User: A tryptophan next to the target's C-terminus marks this site, alongside tyrosines and several acidic side chains. The target is an Imm1 family immunity protein from Allokutzneria, and the design is a 71-residue helical minibinder.

Target: MIVVTALMLNKPYFADSLDEAEALIDDVLSGNYWQNMTKLYMADRRAVDGFYPEHQFGLGTDRYGRFAAAHYVTDSGDGMVRQSLNPAPPADAPRIICDAESEIFFPASAVISHAAAKEAAMEYCRTGALPTNLIWQPCYWC

Starting binder: MINLRKALREVLREMGLEDISLFDFEILMSLVRKLYKEKKENGEGELSEEEIRRIIEEYMRENPERFPFAF

Predicted complex (target, then binder):
Amino acid sequence: MIVVTALMLNKPYFADSLDEAEALIDDVLSGNYWQNMTKLYMADRRAVDGFYPEHQFGLGTDRYGRFAAAHYVTDSGDGMVRQSLNPAPPADAPRIICDAESEIFFPASAVISHAAAKEAAMEYCRTGALPTNLIWQPCYWC
Amino acid sequence: MINLRKALREVLREMGLEDISLFDFEILMSLVRKLYKEKKENGEGELSEEEIRRIIEEYMRENPERFPFAF
């Protein structure tokens, strides 16, 4: 059974199916939660008190919901902390927040389309692993 | 490359605090990131386990209702 916990502006939302996860992801990508990166945790139960999936997928958007950026981290394996890489970023790429509390932003080179970000987020929800549709670069802030 | 989440989990485990809530963990992550960013910008070297410990201890001190038995 797949359960996705989403921290959207630091409030927990839960999806007990991929259809419910898709609805949360679409809501995030509309720009309603641009003020902080949304954090996704895929597991076999809700990620609440005393339970931490070893992996996290991050999904950021600009305030108009036109662009996105992705983040992936895991505590296991090679420990690689990654953010999306766009080899041809928009010249006017918006600033996308990675961590509002520390005032960390994604670099312009991390800014990708909504379609690519949605595909990656849905793959994470299915697998818990690094999505394969994106090119990835190191993330030095997470 | 630094995996700050792994570093925070290791220090929490050493302190016997691996059962804190997801919310407290993510707040601690933001505080750890903030110090790491500050050190990188000031050229002050890498974030140490002792510095992470102090962040955790101060957070617990500032939120005693959430950690009634810690300090």

How are edits to the binder judged?

Expert: Each candidate is compared with the baseline, the best design so far. All structures and binding outcomes here come from computation, not measurement.

User: What does I2P+M60R do? I2, in the opening loop, grazes target C142, while M60 in helix 3 has no lasting contact.

Expert: Predicted affinity is essentially unchanged, so the baseline stays. Both positions remain peripheral, which probably explains the tolerance, although binder F23 loses its packing against target L7 and P12.

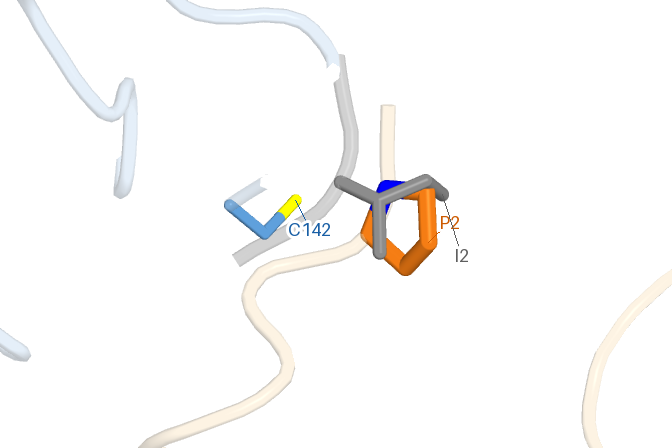
I2P is shown with the old side chain in gray, the new one in orange and target C142 in blue. The close-ups each come from a single predicted structure, whose polar contacts are dashed; the description keeps to bonds found in a majority of the models.

User: And L22K? This helix 2 leucine rests against target L7, Y41, A47 and Y52.

Expert: Predicted binding is weaker, and leucine stays. No reliable placement emerges for the binder. Burying a charge in this largely nonpolar patch is probably costly.

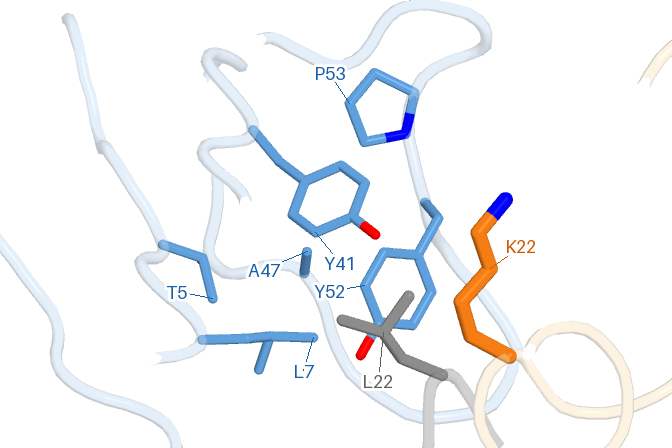
L22K is shown among target L7, Y41, A47 and Y52.

User: What about R5F, in helix 1, where arginine lies against target Q56 and V73?

Expert: Predicted affinity increases, and R5F enters the baseline. The ring meets target E54, H55 and V73, while binder L22 and F23 shed some packing. A flat, uncharged ring may cover this surface better than a flexible, charged chain.

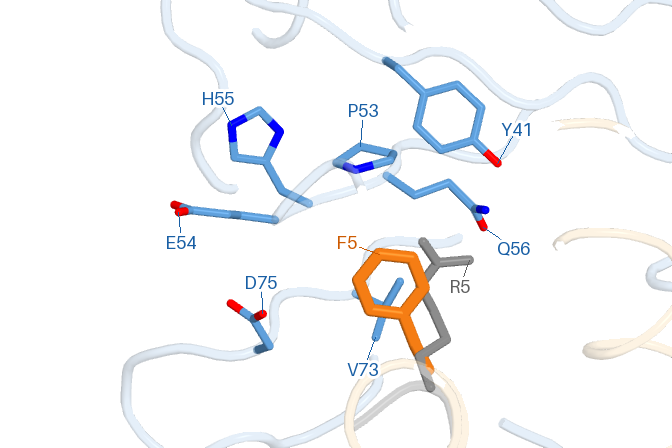
R5F appears with target E54, H55, Q56 and V73.

User: How does F25I fare? F25, in helix 2, leans on target Y52.

Expert: Predicted binding holds about level, and the edit is not kept. Isoleucine also reaches target Y52, suggesting that this contact needs no aromatic ring.

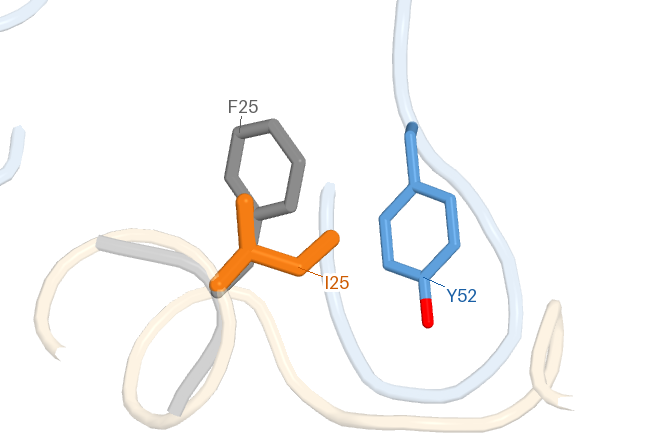
F25I is drawn beside target Y52.

User: Consider L22F+E26P in helix 2. L22 touches target L7 and Y41; E26 touches target L7 and K39 and hydrogen-bonds to Y41 and Q56.

Expert: This is a predicted loss, so both are dropped. F22 spreads further, onto target T5, P12, A47 and Y52, but P26 retains only L7. The missing hydrogen bonds and proline's tendency to disrupt helices may outweigh the added packing, though the effects aren't separated.

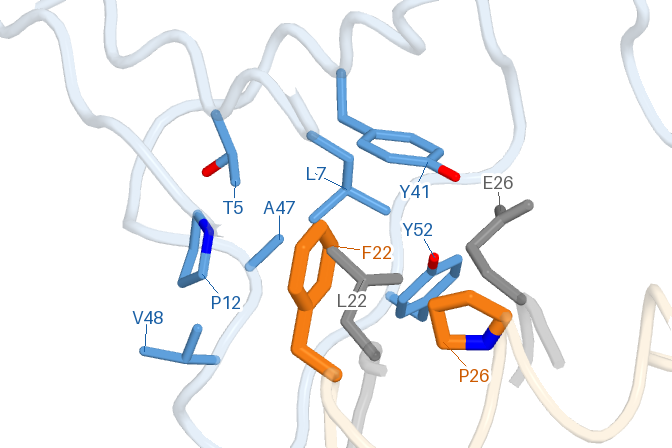
L22F+E26P is shown with target T5, L7, P12, Y41 and Y52.

User: What of I20L+S21A, in the loop before helix 2? I20 brushes target D49, G50 and Y52, and S21 brushes D49.

Expert: The pair brings a predicted gain and is carried forward. L20 only skims target G50 and A21 skims D49, while binder R9 gains packing against target D75. These modest changes don't clearly explain the result.

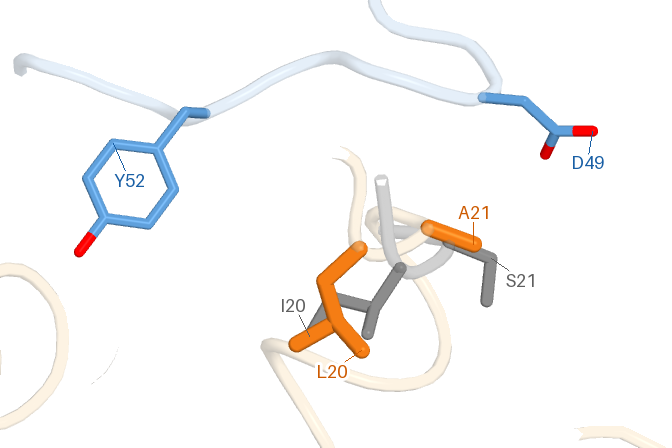
I20L+S21A appears with target D49 and Y52.

User: And D19L+K37V? Loop residue D19 grazes target G50. K37, in helix 2, hydrogen-bonds to the backbone of target S102 and E103 and lies against W141.

Expert: Predicted affinity decreases sharply, and the baseline stands. There is no dependable bound structure. Valine cannot supply lysine's side-chain hydrogen bonds, a plausible cause, but D19L may contribute.

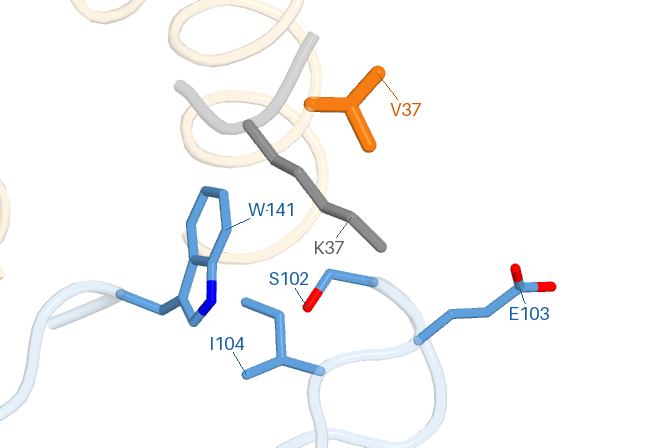
K37V is laid onto the earlier design's pose beside target S102, E103 and W141.

User: What happens with F25L+Y36W in helix 2? F25 has no persistent contact in this baseline, and Y36 touches target W141.

Expert: Predicted binding is weaker, so neither is kept. L25 reaches target Y52, W36 meets target Y140 and W141, and binder D19 settles against target G50. The added contacts leave the loss unexplained.

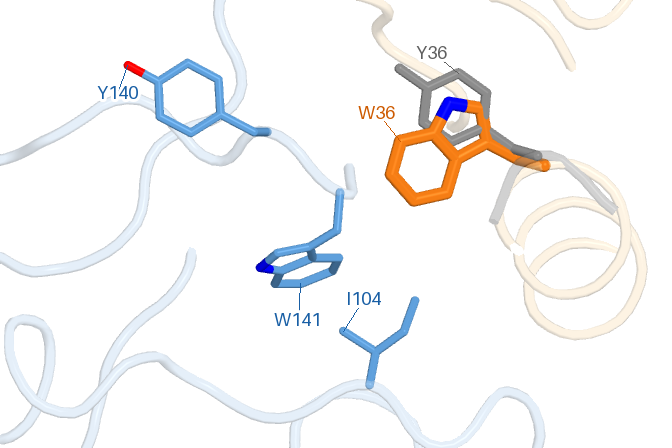
Y36W is drawn with target I104, Y140 and W141.

User: How about N3E+K37Q? N3, in the opening loop, hydrogen-bonds to the backbone of target T74 and G79 and touches V81. K37 still engages target S102, E103 and W141.

Expert: A large predicted loss rules this candidate out, and its placement is uncertain. Glutamate cannot donate hydrogen bonds as asparagine does, and glutamine lacks lysine's charge and reach. Either could matter.

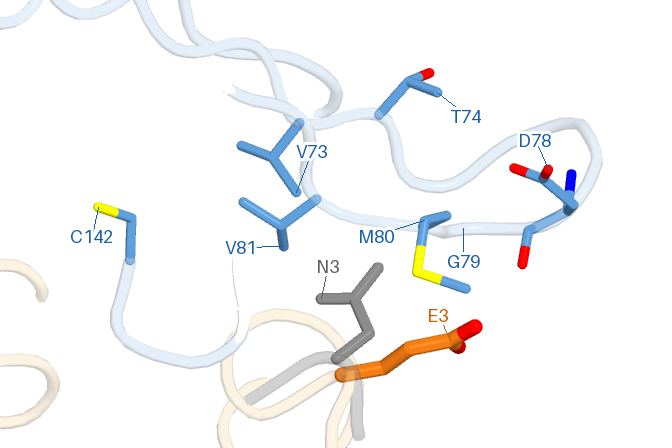
N3E appears among target T74, D78, G79 and V81.

User: What does K6I+S30K do? K6 in helix 1 touches target D75; S30 in helix 2 hydrogen-bonds to target D99 and touches E101.

Expert: Predicted binding is much weaker, and both are discarded. I6 still touches target D75. K30 trades the D99 bond for a hydrogen bond to target N10 and a salt bridge with E101, but approaches the target's positive K39. Binder N3 and K37 also lose some backbone bonding. Repulsion and crowding at position 30 may be responsible, though K6I could share the blame.

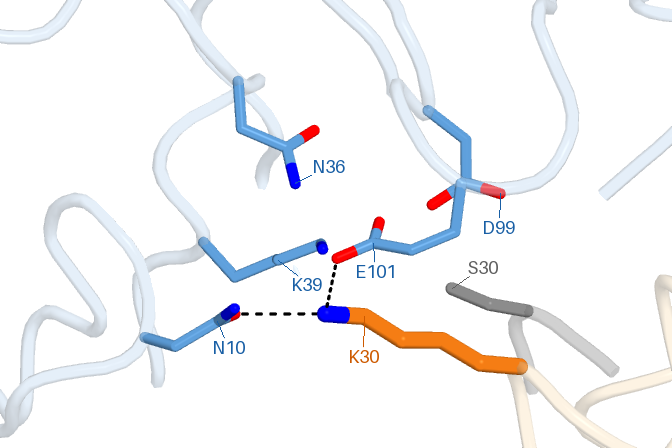
S30K is shown with target N10, K39, D99 and E101.

User: And N3D+K34D? N3 contacts target T74, G79 and V81, while K34 in helix 2 rests on target S102.

Expert: Predicted affinity decreases greatly, leaving the baseline in place. No trustworthy arrangement emerges. Aspartate keeps asparagine's size but removes its donor group, and both edits add negative charge near an acidic surface, which may be unfavorable.

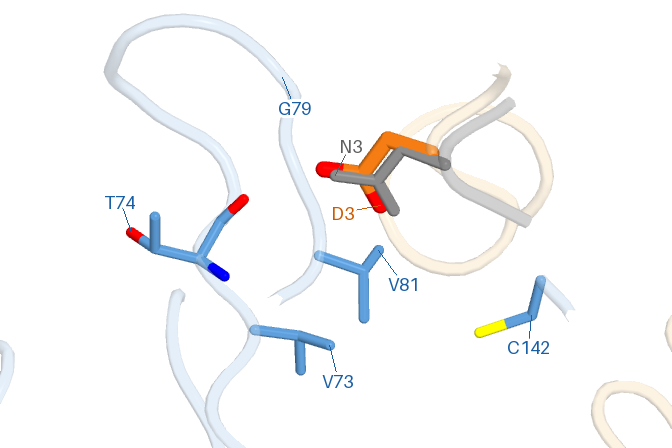
N3D is drawn beside target T74, G79 and V81.

User: What about L12I+K37W? L12 in helix 1 has no regular contact; K37 bonds to target S102 and E103 and touches W141.

Expert: The result is a predicted loss, and neither is adopted. I12 grazes target Y52. W37 keeps the contact with target W141 but lacks the backbone bonds, and binder R33 loses its bond to target C142. Aromatic packing seems not to replace what lysine offers.

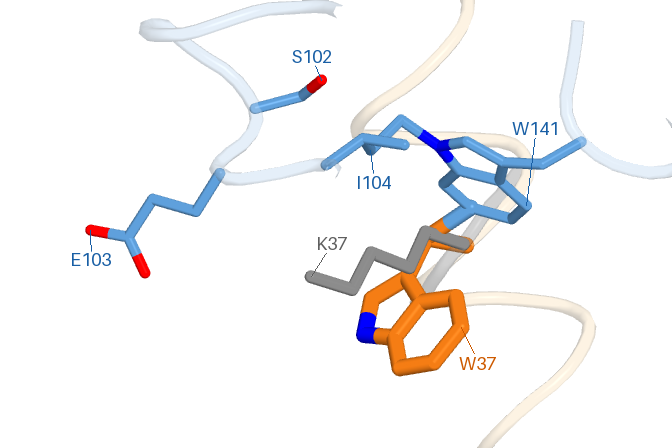
K37W appears with target S102, E103 and W141.

User: Take F5W+S30T. F5 now touches target E54, H55, V73 and T74, and S30 bonds to target D99 beside E101.

Expert: Predicted affinity decreases, so the baseline remains. W5 exchanges target T74 for D75, and T30 keeps target E101 but loses the D99 bond. Binder K34 gains a salt bridge with target E101 as other packing rearranges. The lost bond or the bulkier ring could be the cause.

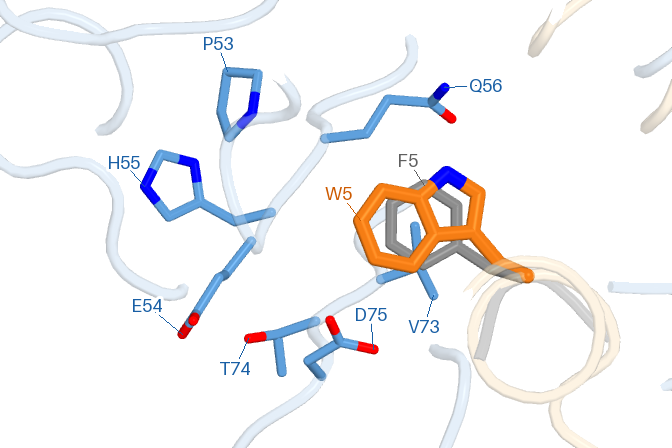
F5W is shown among target E54, H55, V73, T74 and D75.

User: How does K40Y fare? This helix 2 lysine only skims target Y140 and W141.

Expert: There is a large predicted loss, and lysine stays. The binder cannot be placed reliably. Such light contacts don't explain the drop, though losing positive charge might contribute.

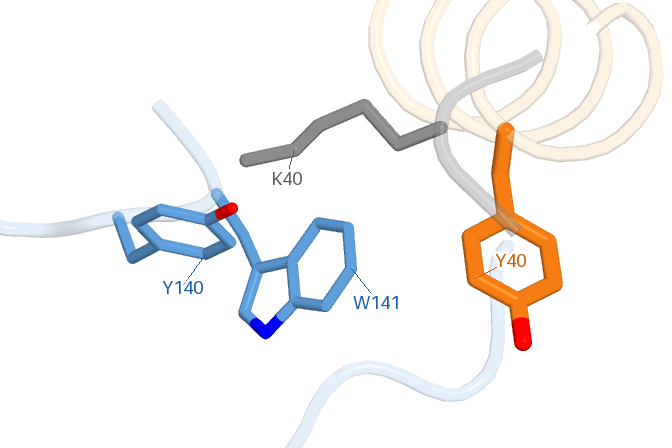
K40Y is laid onto the earlier design's pose near target Y140 and W141.

User: And M1H+K6R? M1, in the opening loop, touches target Y140, and K6 touches target D75.

Expert: Predicted binding is stronger, and both join the baseline. H1 adds contact with target M80. R6 forms a salt bridge with target D75 and a hydrogen bond to its backbone. Arginine's broad, donor-rich tip plausibly suits this acidic loop, but neither edit can be credited alone.

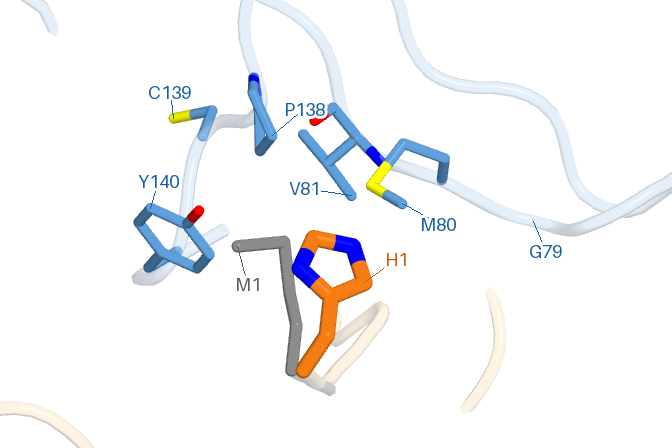
M1H is drawn with target M80, V81 and Y140.

User: What of E10R+F23V? E10 in helix 1 has no sustained contact, and F23 in helix 2 touches target N10.

Expert: Predicted affinity increases, making this candidate the baseline. R10 has no lasting partner, and V23 only brushes target L7 and N10. Contacts don't account for the gain; a more positive binder may simply complement the acidic site.

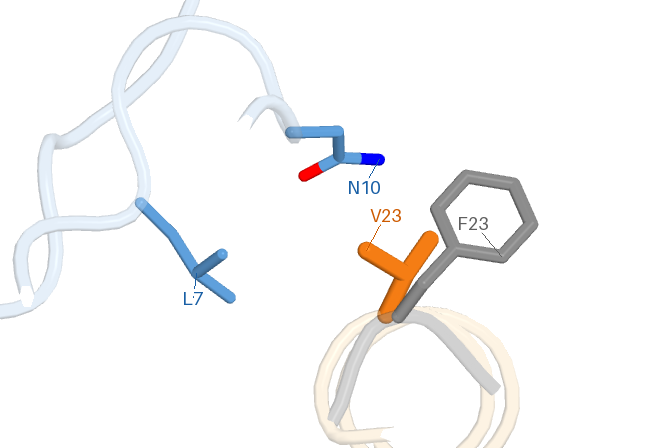
F23V appears beside target L7 and N10.

User: What does D19G+E26D do? D19 grazes target D49 and G50; E26 touches target L7 and K39 and bonds to Y41 and Q56.

Expert: Predicted affinity is about the same, so the baseline stays. G19 forms a backbone hydrogen bond with target G50. The shorter D26 loses its hydrogen bonds but makes a salt bridge with target K39, as binder K34 does with target E101. These exchanges may cancel out.

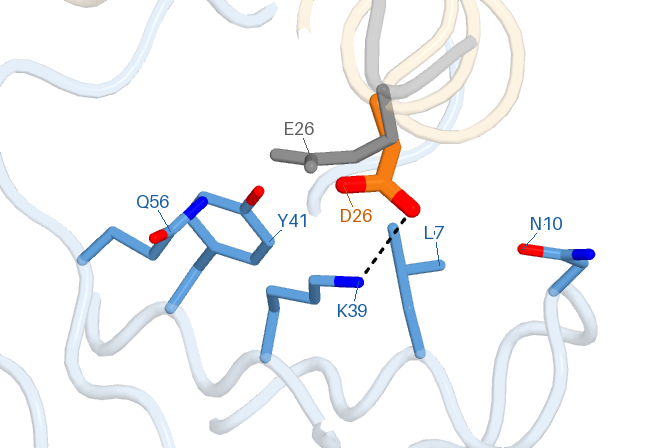
E26D is shown with target L7, K39, Y41 and Q56.

User: And R13L+S30T? R13 in helix 1 forms a salt bridge with target D75, and S30 bonds to target D99 and touches E101.

Expert: Predicted binding is far weaker, and both are rejected. The binder shifts, and neither new residue holds a contact. Binder H1 leaves target M80 and binder N3 loses its backbone bonds, while binder D24 and F25 find new packing. Removing polar anchors from both helices probably lets the binder slide.

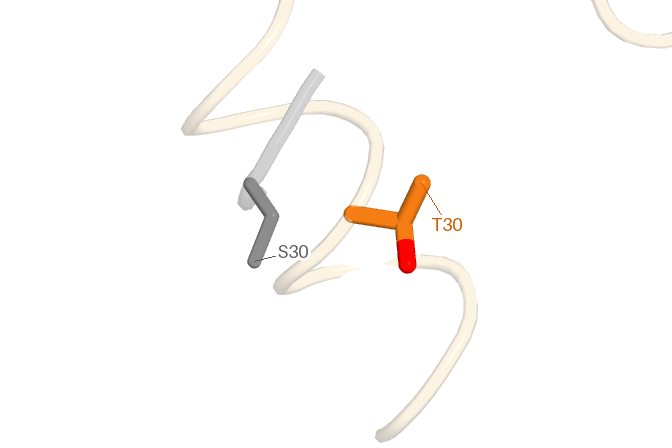
S30T is shown with the old binder laid onto the new pose and no target residue close enough to draw.

User: Which design comes out best overall?

Expert: It carries M1H+R5F+K6R+E10R+I20L+S21A+F23V. Its predicted binding is far stronger than the starting binder's, and its interface is modelled with confidence.

Final binder: HINLFRALRRVLREMGLEDLALVDFEILMSLVRKLYKEKKENGEGELSEEEIRRIIEEYMRENPERFPFAF

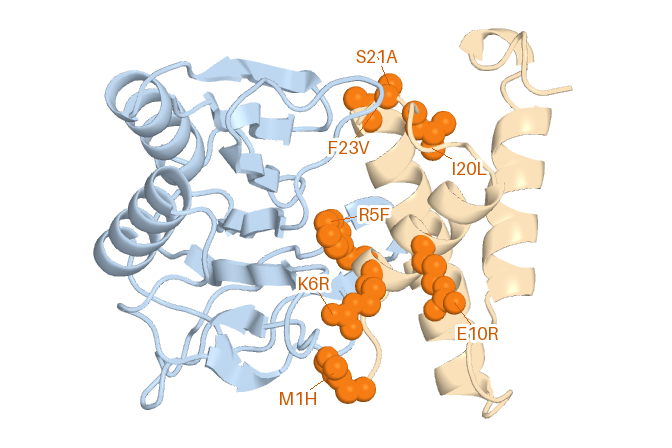
The final complex shows the target in pale blue and the binder in pale orange, with side chains that differ from the start as orange spheres.

User: So what does this target want from a binder?

Expert: The predictions favor positive charge and hydrogen-bond donors facing its acidic groups and exposed backbone. Binder R6, R9 and R13 converge on target D75, and binder N3 bonds to the backbone of target T74 and G79. Along helix 2, the small S30 and charged R33 engage target D99, while binder K37 bonds to target S102 and E103 and joins binder Y36 and K40 against target W141.

They also favor phenylalanine at position 5, against target H55 and V73, and leucine at 22, against target L7, Y41 and Y52. Position 25 accepts isoleucine as well as phenylalanine, and 26 appears to accept either acidic residue near target K39.

The predictions argue against lysine at 22 and tyrosine at 40. Less certainly, because the edits come in pairs, they disfavor acids at 3 and 34, proline at 26, larger residues at 30, and replacing R13 or K37. Overall, they favor preserving the polar anchors over adding bulk for extra contact.